# A helical minibinder on a DksA/TraR zinc finger protein

The surface covered by this binder was mostly helical, with charged side chains surrounding a small hydrophobic patch, and it extended to a region of helix and loops near the target's C-terminus. The target was a zinc finger DksA/TraR C4-type domain-containing protein from Candidatus Moranbacteria.

Target sequence: MSLTQEQLEHFKQKLLAEKSRLEDELSRFARKDESGDYHTEFPEDIGSRNDENASEVEEYADNLALEQSLEGQLREVNDALARIEKGTYGVCEKTGREIPLERLEAYPAARTVVDA

Starting binder, 68 residues: SAIAALKRAKDAIDELYDRLSREIDAEPDEPERARRRKIRDLFRLARLRIVVEQMLREQIDEAIRRAQ

Modelled complex:
């Protein structure tokens, strides 16, 4: 049986909440540079020792990876919201089977059944 | 169960994240160094959330496999 309108609204609200969280996280992350690219600002406080500087560079690299992960998650959330509007949400795009509700509850952005 | 433990861990991370986020917003005039340290901790919580969410997803999918 396909998702009810109440179930669709439930997952839509979960996705909208996730979208707001991701957008808030990204807004704290970086400022657009003059080229329009988002980036985490390099830490201003470079420690007085080389191991402290290496730690700050590692943290900068980790924050860049986090930003990219959050941007990827935001794309997945927006794609799922589009599938709700289009009427294809909750159906595996590879097999055509219904995605289990417990999978959608844990992954509202899921496109496929397990192992598809 | 592992799923229940991971759900509790995720809830704790979400609570810590929300509290720290509100603390940052409540102190707009704090020194930039203090604000940057709080932002760093916020990002560490965000990274931990990703790990816990992935572990929870893996446990849910394993449970689905066993039921097939």
């Amino acid at each position: 049986m396909s998702l009810t309108q109440e179930q669709l609204e439930h997952f839509k609200q979960k996705l909208l909440a996730e979208k707001s969280r991701l957008e808030d996280e990204l807004s704290r992350f970086a400022r657009k540079d003059e080229s329009g690219d988002y980036h985490t600002e390099f830490p201003e406080d470079i420690g007085s020792r080389n191991d402290e500087n290496a730690s700050e560079v590692e943290e900068y690299a980790d924050n860049l990876a986090l930003e990219q992960s959050l941007e990827g998650q935001l794309r997945e959330v927006n794609d799922a919201l589009a599938r709700i509007e289009k009427g294809t949400y909750g159906v595996c795009e590879k097999t055509g089977r219904e995605i289990p509700l417990e999978r959608l509850e844990a992954y509202p952005a899921a496109r496929t059944v397990v192992d598809a | 169960s592992a799923i229940a433990a991971l759900k509790r861990a995720k809830d704790a991370i979400d609570e810590l994240y929300d509290r720290l986020s509100r603390e940052i917003d409540a102190e707009p005039d704090e020194p930039e160094r203090a604000r940057r340290r709080k932002i760093r901790d916020l990002f560490r919580l965000a990274r931990l959330r990703i790990v816990v969410e992935q572990m929870l997803r893996e446990q849910i999918d394993e449970a689905i496999r066993r039921a097939q």

The binder's first helix met the target around Glu25 and Arg28. Its second helix lay across target Phe29 and Leu66 and continued to target Val114 and Asp115. Each new design changed the baseline, meaning the best binder so far. All structures and effects on binding described here were computed from a model's assessment of the interface, and none was measured.

## Around target Arg28 and Asp115

The first design, Asp25→Asn, was a better predicted binder and became the baseline. The aspartate had formed a salt bridge with target Arg28, and the asparagine made a hydrogen bond to the same residue. A neutral amide of similar size apparently served well here, although the contacts did not explain its advantage.

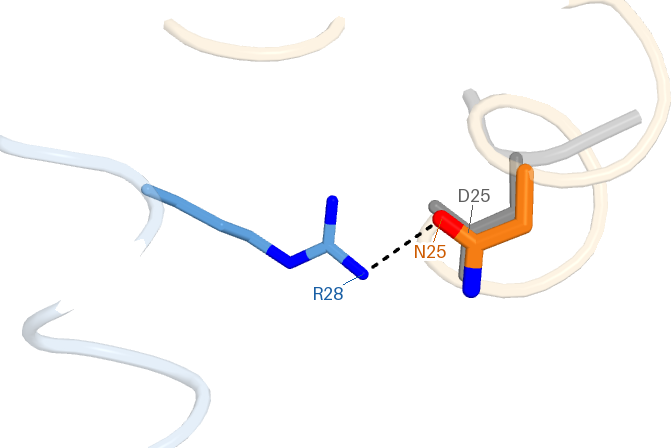
Asp25→Asn beside target Arg28, with the old side chain in gray, the new one in orange and the target in blue. In every panel, a dashed line is a polar contact in that particular model; the text goes by what most predictions agree on, which may be fewer bonds.

Ser21→Tyr was expected to give a much weaker binder. The serine had hydrogen-bonded to target Arg28, whereas the tyrosine design could not be placed on the target with confidence. A large ring may have been unable to fit where a small hydroxyl had.

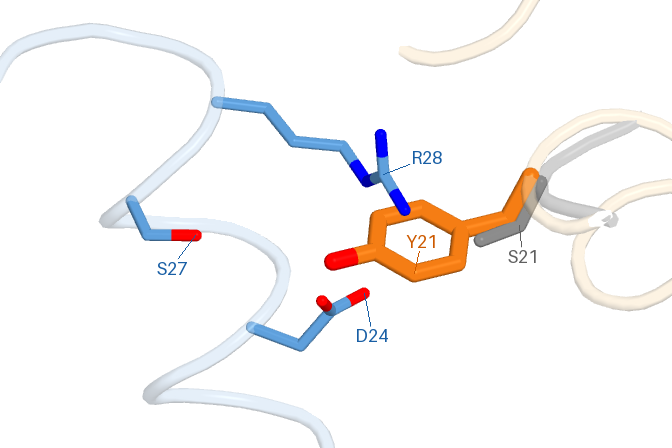
Ser21→Tyr laid onto the baseline pose, with target Asp24, Ser27 and Arg28.

With Arg65→Glu, the design was a far poorer predicted binder. Near the end of the second helix, the arginine had rested on target Val114 and paired with target Asp115. No reliable complex emerged after the charge reversal, plausibly because one carboxylate would now face another.

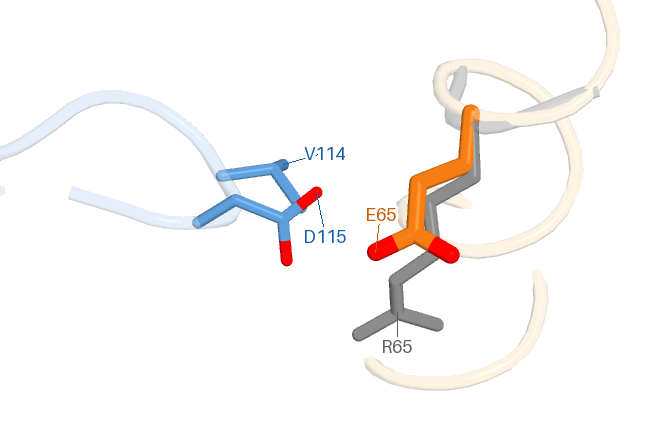
Arg65→Glu with target Val114 and Asp115.

Arg57→Leu + Ile60→Asn + Arg65→Asn made a much poorer predicted binder, with no settled position on the target. Binder Arg57 had lain against target Tyr107, binder Ile60 against target Glu102 and Ala106, and binder Arg65 against target Val114 and Asp115. Lost packing or a lost salt bridge could have contributed, but the effects could not be separated.

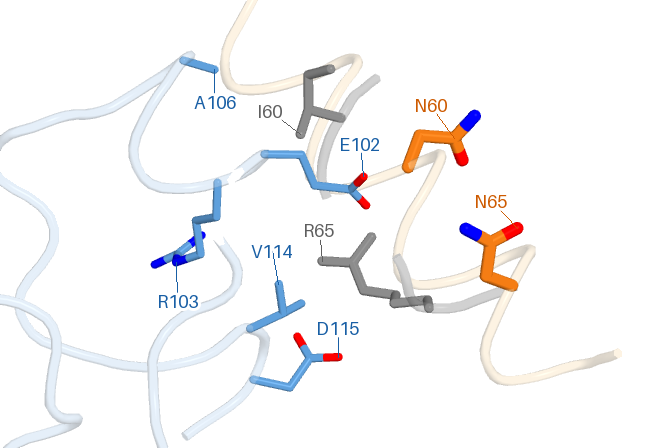
Ile60→Asn + Arg65→Asn laid onto the baseline pose, with target Glu102, Arg103, Ala106, Val114 and Asp115.

## The face of the first helix

The Tyr17→Phe design was expected to be a far weaker binder. The tyrosine had packed against target Glu25, and removing only its hydroxyl left the binding mode uncertain. This suggested that a polar tip mattered beside the acidic target residue.

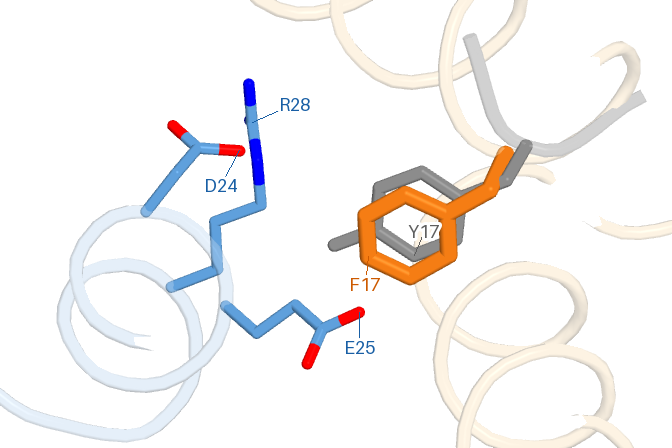
Tyr17→Phe overlaid on the baseline pose, with target Asp24, Glu25 and Arg28.

Ser21→Pro gave a much poorer predicted binder, for which no dependable pose was found. Proline lacks the hydroxyl with which serine could bond to target Arg28, and it also interrupts a helix's backbone hydrogen bonds. Either property may have been responsible.

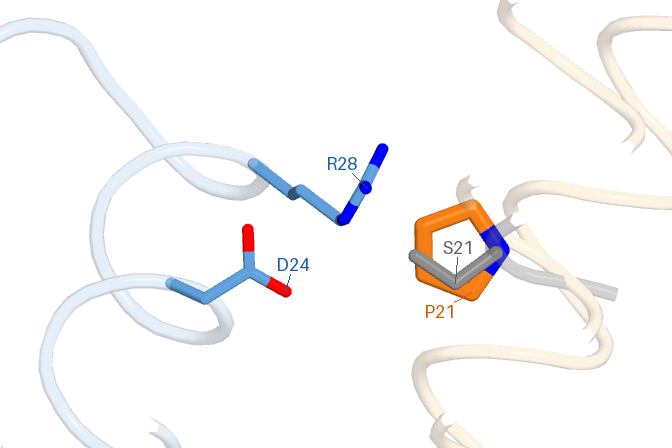
Ser21→Pro overlaid on the baseline pose, with target Asp24 and Arg28.

After Ile24→Thr, the binder was expected to be much weaker. The isoleucine had only grazed target Arg28, so the contacts did not explain why the complex became uncertain. The smaller, more polar threonine might have disturbed the binder's own packing.

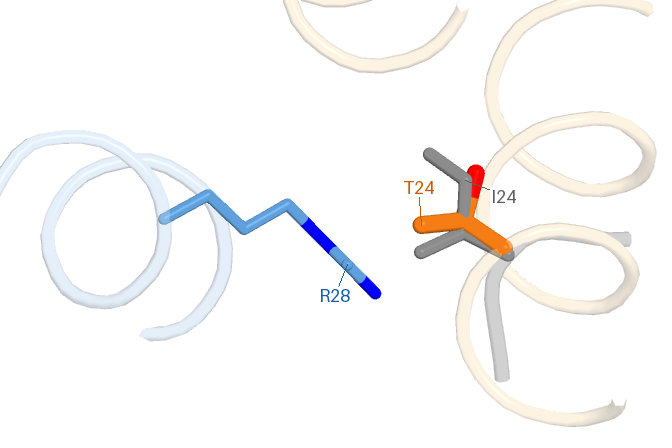
Ile24→Thr overlaid on the baseline pose, with target Arg28.

## The hydrophobic patch at target Phe29 and Leu66

Phe43→Trp produced a far poorer predicted binder. The phenylalanine, on the second helix, had sat among target Arg28, Phe29, Asn63 and Leu66. The tryptophan design had no convincing placement, perhaps because an indole was too large for that space.

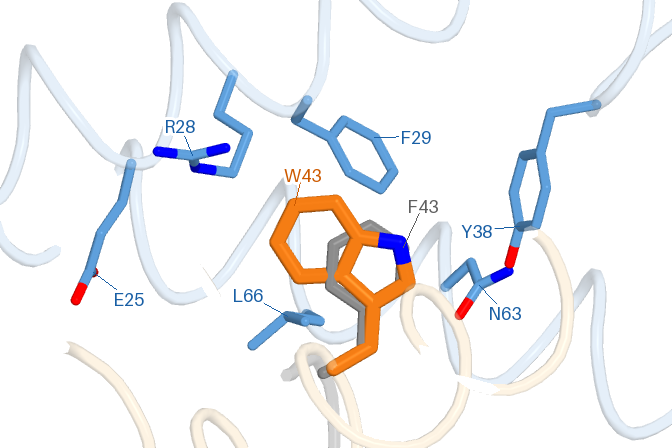
Phe43→Trp with target Glu25, Arg28, Phe29, Tyr38, Asn63 and Leu66.

Tyr17→Arg + Ile39→Leu + Phe43→Leu was expected to give a much stronger binder, and all three changes entered the baseline. Where the tyrosine had simply packed against target Glu25, binder Arg17 added a salt bridge to it and also touched target Arg21. Binder Leu39 rested on target Arg28, which the isoleucine had scarcely reached. Binder Leu43 kept the hydrophobic contacts with target Phe29 and Leu66 but gave up those with target Arg28 and Asn63.

Binder Arg49 also moved its salt bridge from target Glu25 to Glu18, leaving each of these binder arginines its own acidic partner. Better charge pairing and an easier fit may both have helped, but this design alone could not apportion the gain.

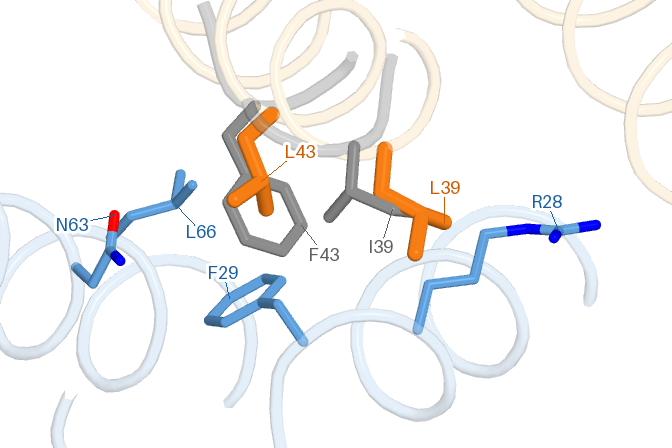
Ile39→Leu + Phe43→Leu with target Arg28, Phe29, Asn63 and Leu66.

## Charged positions along the second helix

Glu53→Lys yielded a far poorer predicted binder. The glutamate had lain close to target Glu18, so a positive charge might have seemed a better match, yet the lysine design lacked a trustworthy pose. The contacts left this unexplained, though the lysine could have repelled binder Arg49, one helical turn away.

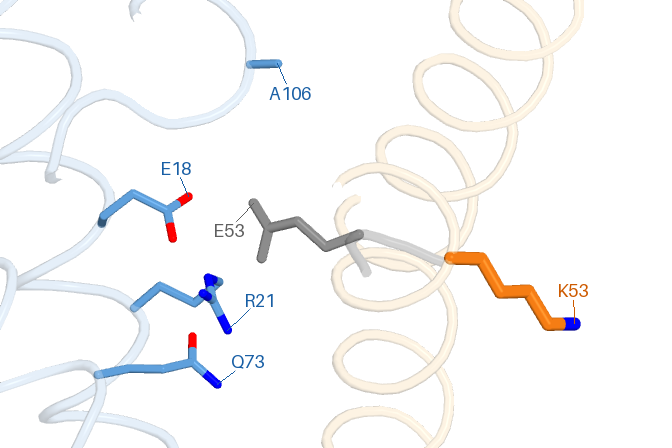
Glu53→Lys laid onto the baseline pose, with target Glu18, Arg21, Gln73 and Ala106.

The design carrying Arg65→Lys was expected to be a much weaker binder. Lysine preserved both the packing against target Val114 and the salt bridge with target Asp115, while distant binder Arg17 lost touch with target Arg21. These small differences hardly accounted for the size of the effect. Arginine's broad guanidinium group may have suited the site better than a simple amine.

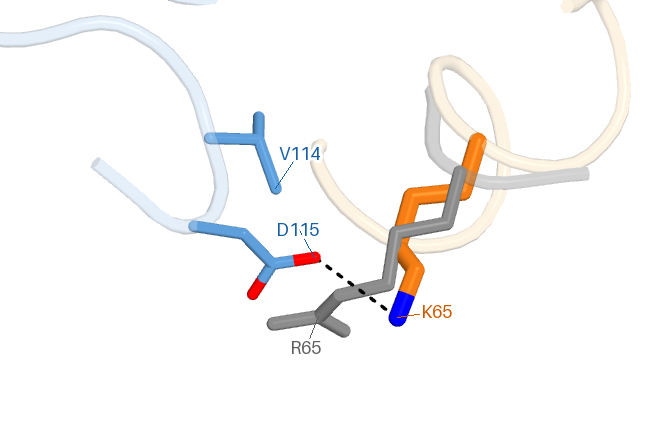
Arg65→Lys with target Val114 and Asp115.

Together, Arg47→Ile + Arg49→Glu + Ile60→Phe made a much poorer predicted binder whose placement was unresolved. Binder Arg47 had hydrogen-bonded to target Asn63 and leaned on target Leu66, binder Arg49 had paired with target Glu18, and binder Ile60 had met target Glu102 and Ala106. The design removed a hydrogen-bond donor, reversed a charge and added bulk, any of which could have mattered.

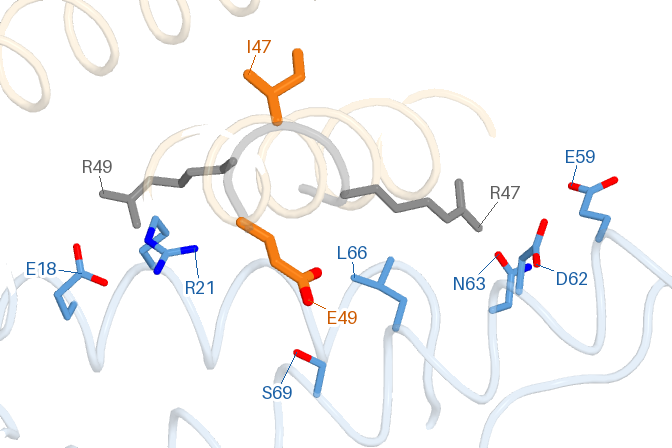
Arg47→Ile + Arg49→Glu laid onto the baseline pose, with target Glu18, Arg21, Glu59, Asp62, Asn63, Leu66 and Ser69.

Arg49→Gln was expected to leave a far weaker binder, and its complex could not be modelled reliably. The arginine had formed a salt bridge with target Glu18 while lying against the like-charged target Arg21. That ion pair and packing were apparently worth more than any repulsion a neutral glutamine would relieve.

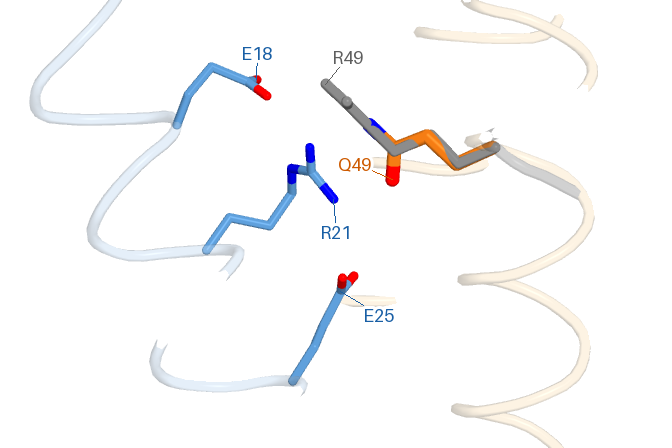
Arg49→Gln laid onto the baseline pose, with target Glu18, Arg21 and Glu25.

## Between target Phe29 and Asn63

The reversion Leu43→Phe gave a much poorer predicted binder. Leucine had fitted against target Phe29 and Leu66, whereas the restored ring left no well-defined complex. This isolated one of the three earlier changes and showed that leucine was strongly favored over phenylalanine, at least alongside binder Arg17 and Leu39.

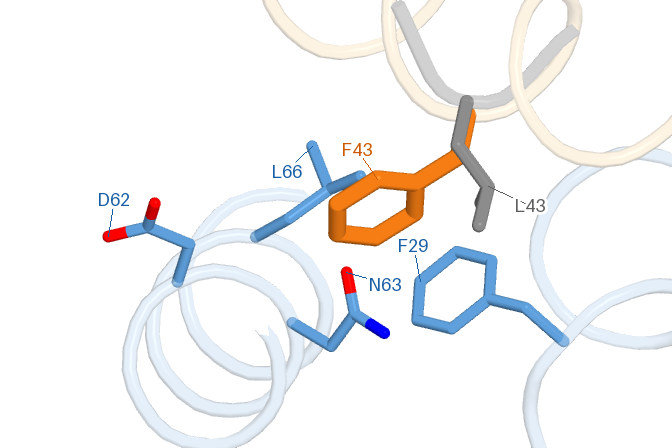
Leu43→Phe overlaid on the baseline pose, with target Phe29, Asp62, Asn63 and Leu66.

With Leu43→Lys, the design was expected to be a stronger binder, and it became the baseline. Lysine retained the packing against target Phe29 and Leu66 and also reached target Asn63. Its methylene chain probably acted as a slim hydrophobic group, and no salt bridge appeared.

Nearby, binder Leu39 and Ala46 gained contact with target Phe29, while binder Leu42 left target Arg28. The hydrogen bond from binder Asn25 to target Arg28, missing in the preceding baseline, reappeared. A flexible side chain may have let the helices settle more closely around the patch.

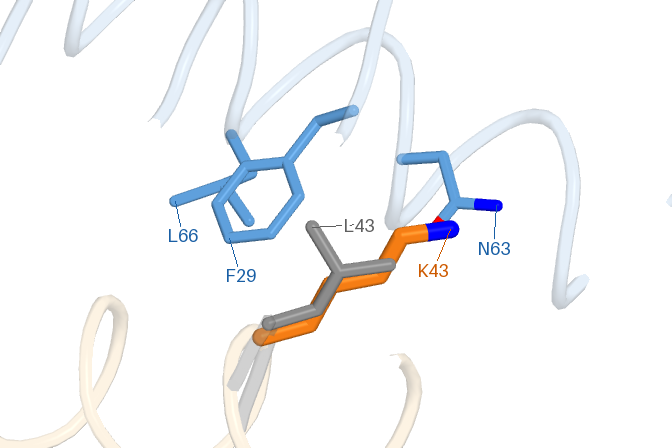
Leu43→Lys with target Phe29, Asn63 and Leu66.

## Target Arg103 and the rim of the hydrophobic patch

Asp61→Glu resulted in a poorer predicted binder. Both acids formed a salt bridge with target Arg103 and touched target Val114, so the contacts offered no explanation. The shorter aspartate may have held the same pairing with less loss of freedom.

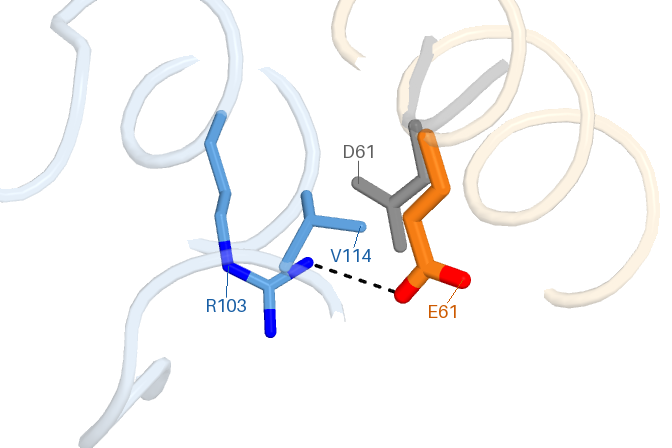
Asp61→Glu with target Arg103 and Val114.

The Asn25→Tyr design was expected to be a weaker binder. The hydrogen bond to target Arg28 disappeared, and the tyrosine found no consistent partner on the target. A compact polar group seemed better placed to meet that arginine.

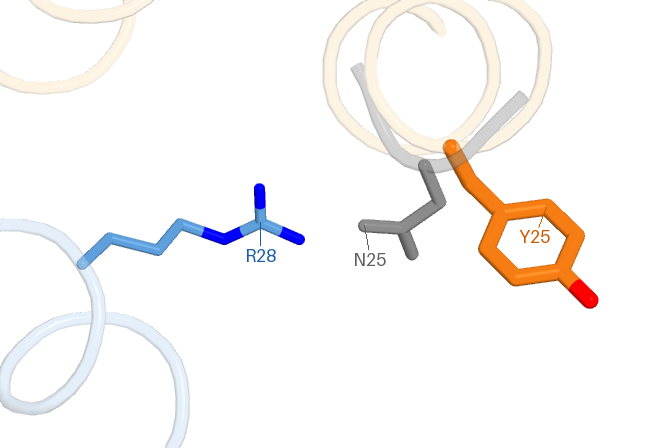
Asn25→Tyr with target Arg28.

Leu39→Phe + Arg47→Asn + Asp61→Glu gave a far poorer predicted binder with no clear binding mode. Binder Leu39 had covered target Arg28 and Phe29. Binder Arg47 had stretched across target Asp62 and Leu66, hydrogen-bonding to the backbone of that aspartate and to target Asn63. Lengthening binder Asp61, the partner of target Arg103, had cost less on its own, so the added ring, the shortened side chain or both probably contributed.

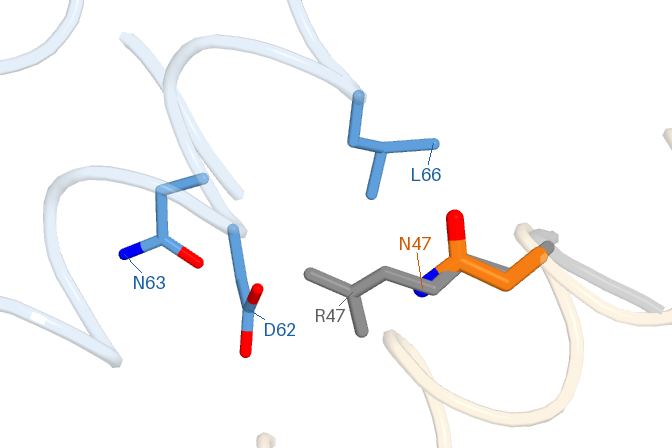
Arg47→Asn with target Asp62, Asn63 and Leu66.

Following Leu39→Asp, the binder was expected to be much weaker. Leucine had packed against target Arg28 and Phe29, but aspartate only brushed the phenylalanine and formed no salt bridge with the arginine. The position appeared to need nonpolar surface more than a complementary charge.

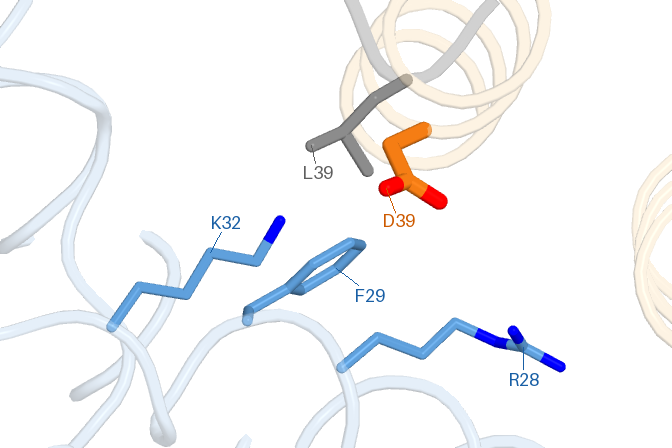
Leu39→Asp with target Arg28, Phe29 and Lys32.

## The interface as a whole

The best design was the baseline reached with Leu43→Lys. Relative to the start it carried Tyr17→Arg + Asp25→Asn + Ile39→Leu + Phe43→Lys, and it was a far better predicted binder with a confidently modelled interface.

Final sequence: SAIAALKRAKDAIDELRDRLSREINAEPDEPERARRRKLRDLKRLARLRIVVEQMLREQIDEAIRRAQ

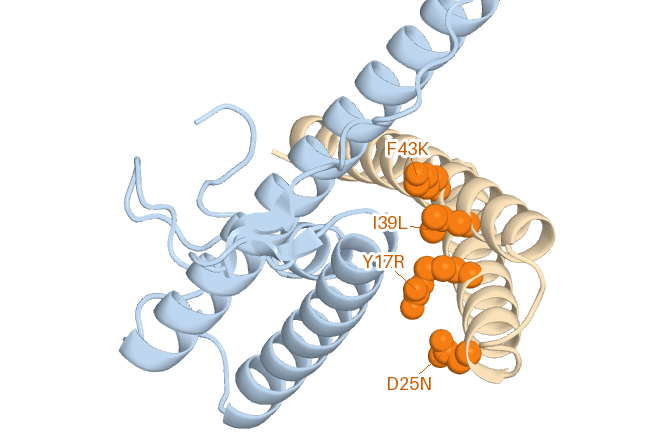
The final complex, with the target in pale blue, the binder in pale orange and side chains that differ from the start as orange spheres.

Over target Phe29 and Leu66, the predictions favored aliphatic packing from binder Leu39, Leu42, Ala46 and the flexible chain of Lys43, with binder Arg47 supplying hydrogen bonds alongside. On the charged rim they favored binder Arg17 and Arg49 opposite target Glu25 and Glu18, and small polar residues, binder Ser21 and Asn25, near target Arg28. In the target's C-terminal region they favored binder Asp61 against target Arg103 and binder Arg65 against target Asp115, with binder Arg57, Ile60 and Ile64 providing packing. The case for binder Arg17, Arg47, Arg57 and Ile60 rested on contacts and combined changes, and binder Leu42, Ala46 and Ile64 were never varied.

In the binder, the predictions disfavored aromatic rings at positions 21, 25 and 43, proline at 21, phenylalanine at 17, an acid at 39 or 65, and loss of the positive charge at 49. They also favored keeping binder Ile24 and Glu53, whose value was not evident from their contacts. Even lysine at 65 and glutamate at 61 lowered predicted binding, which suggested that this surface selected for side-chain length and shape as well as charge.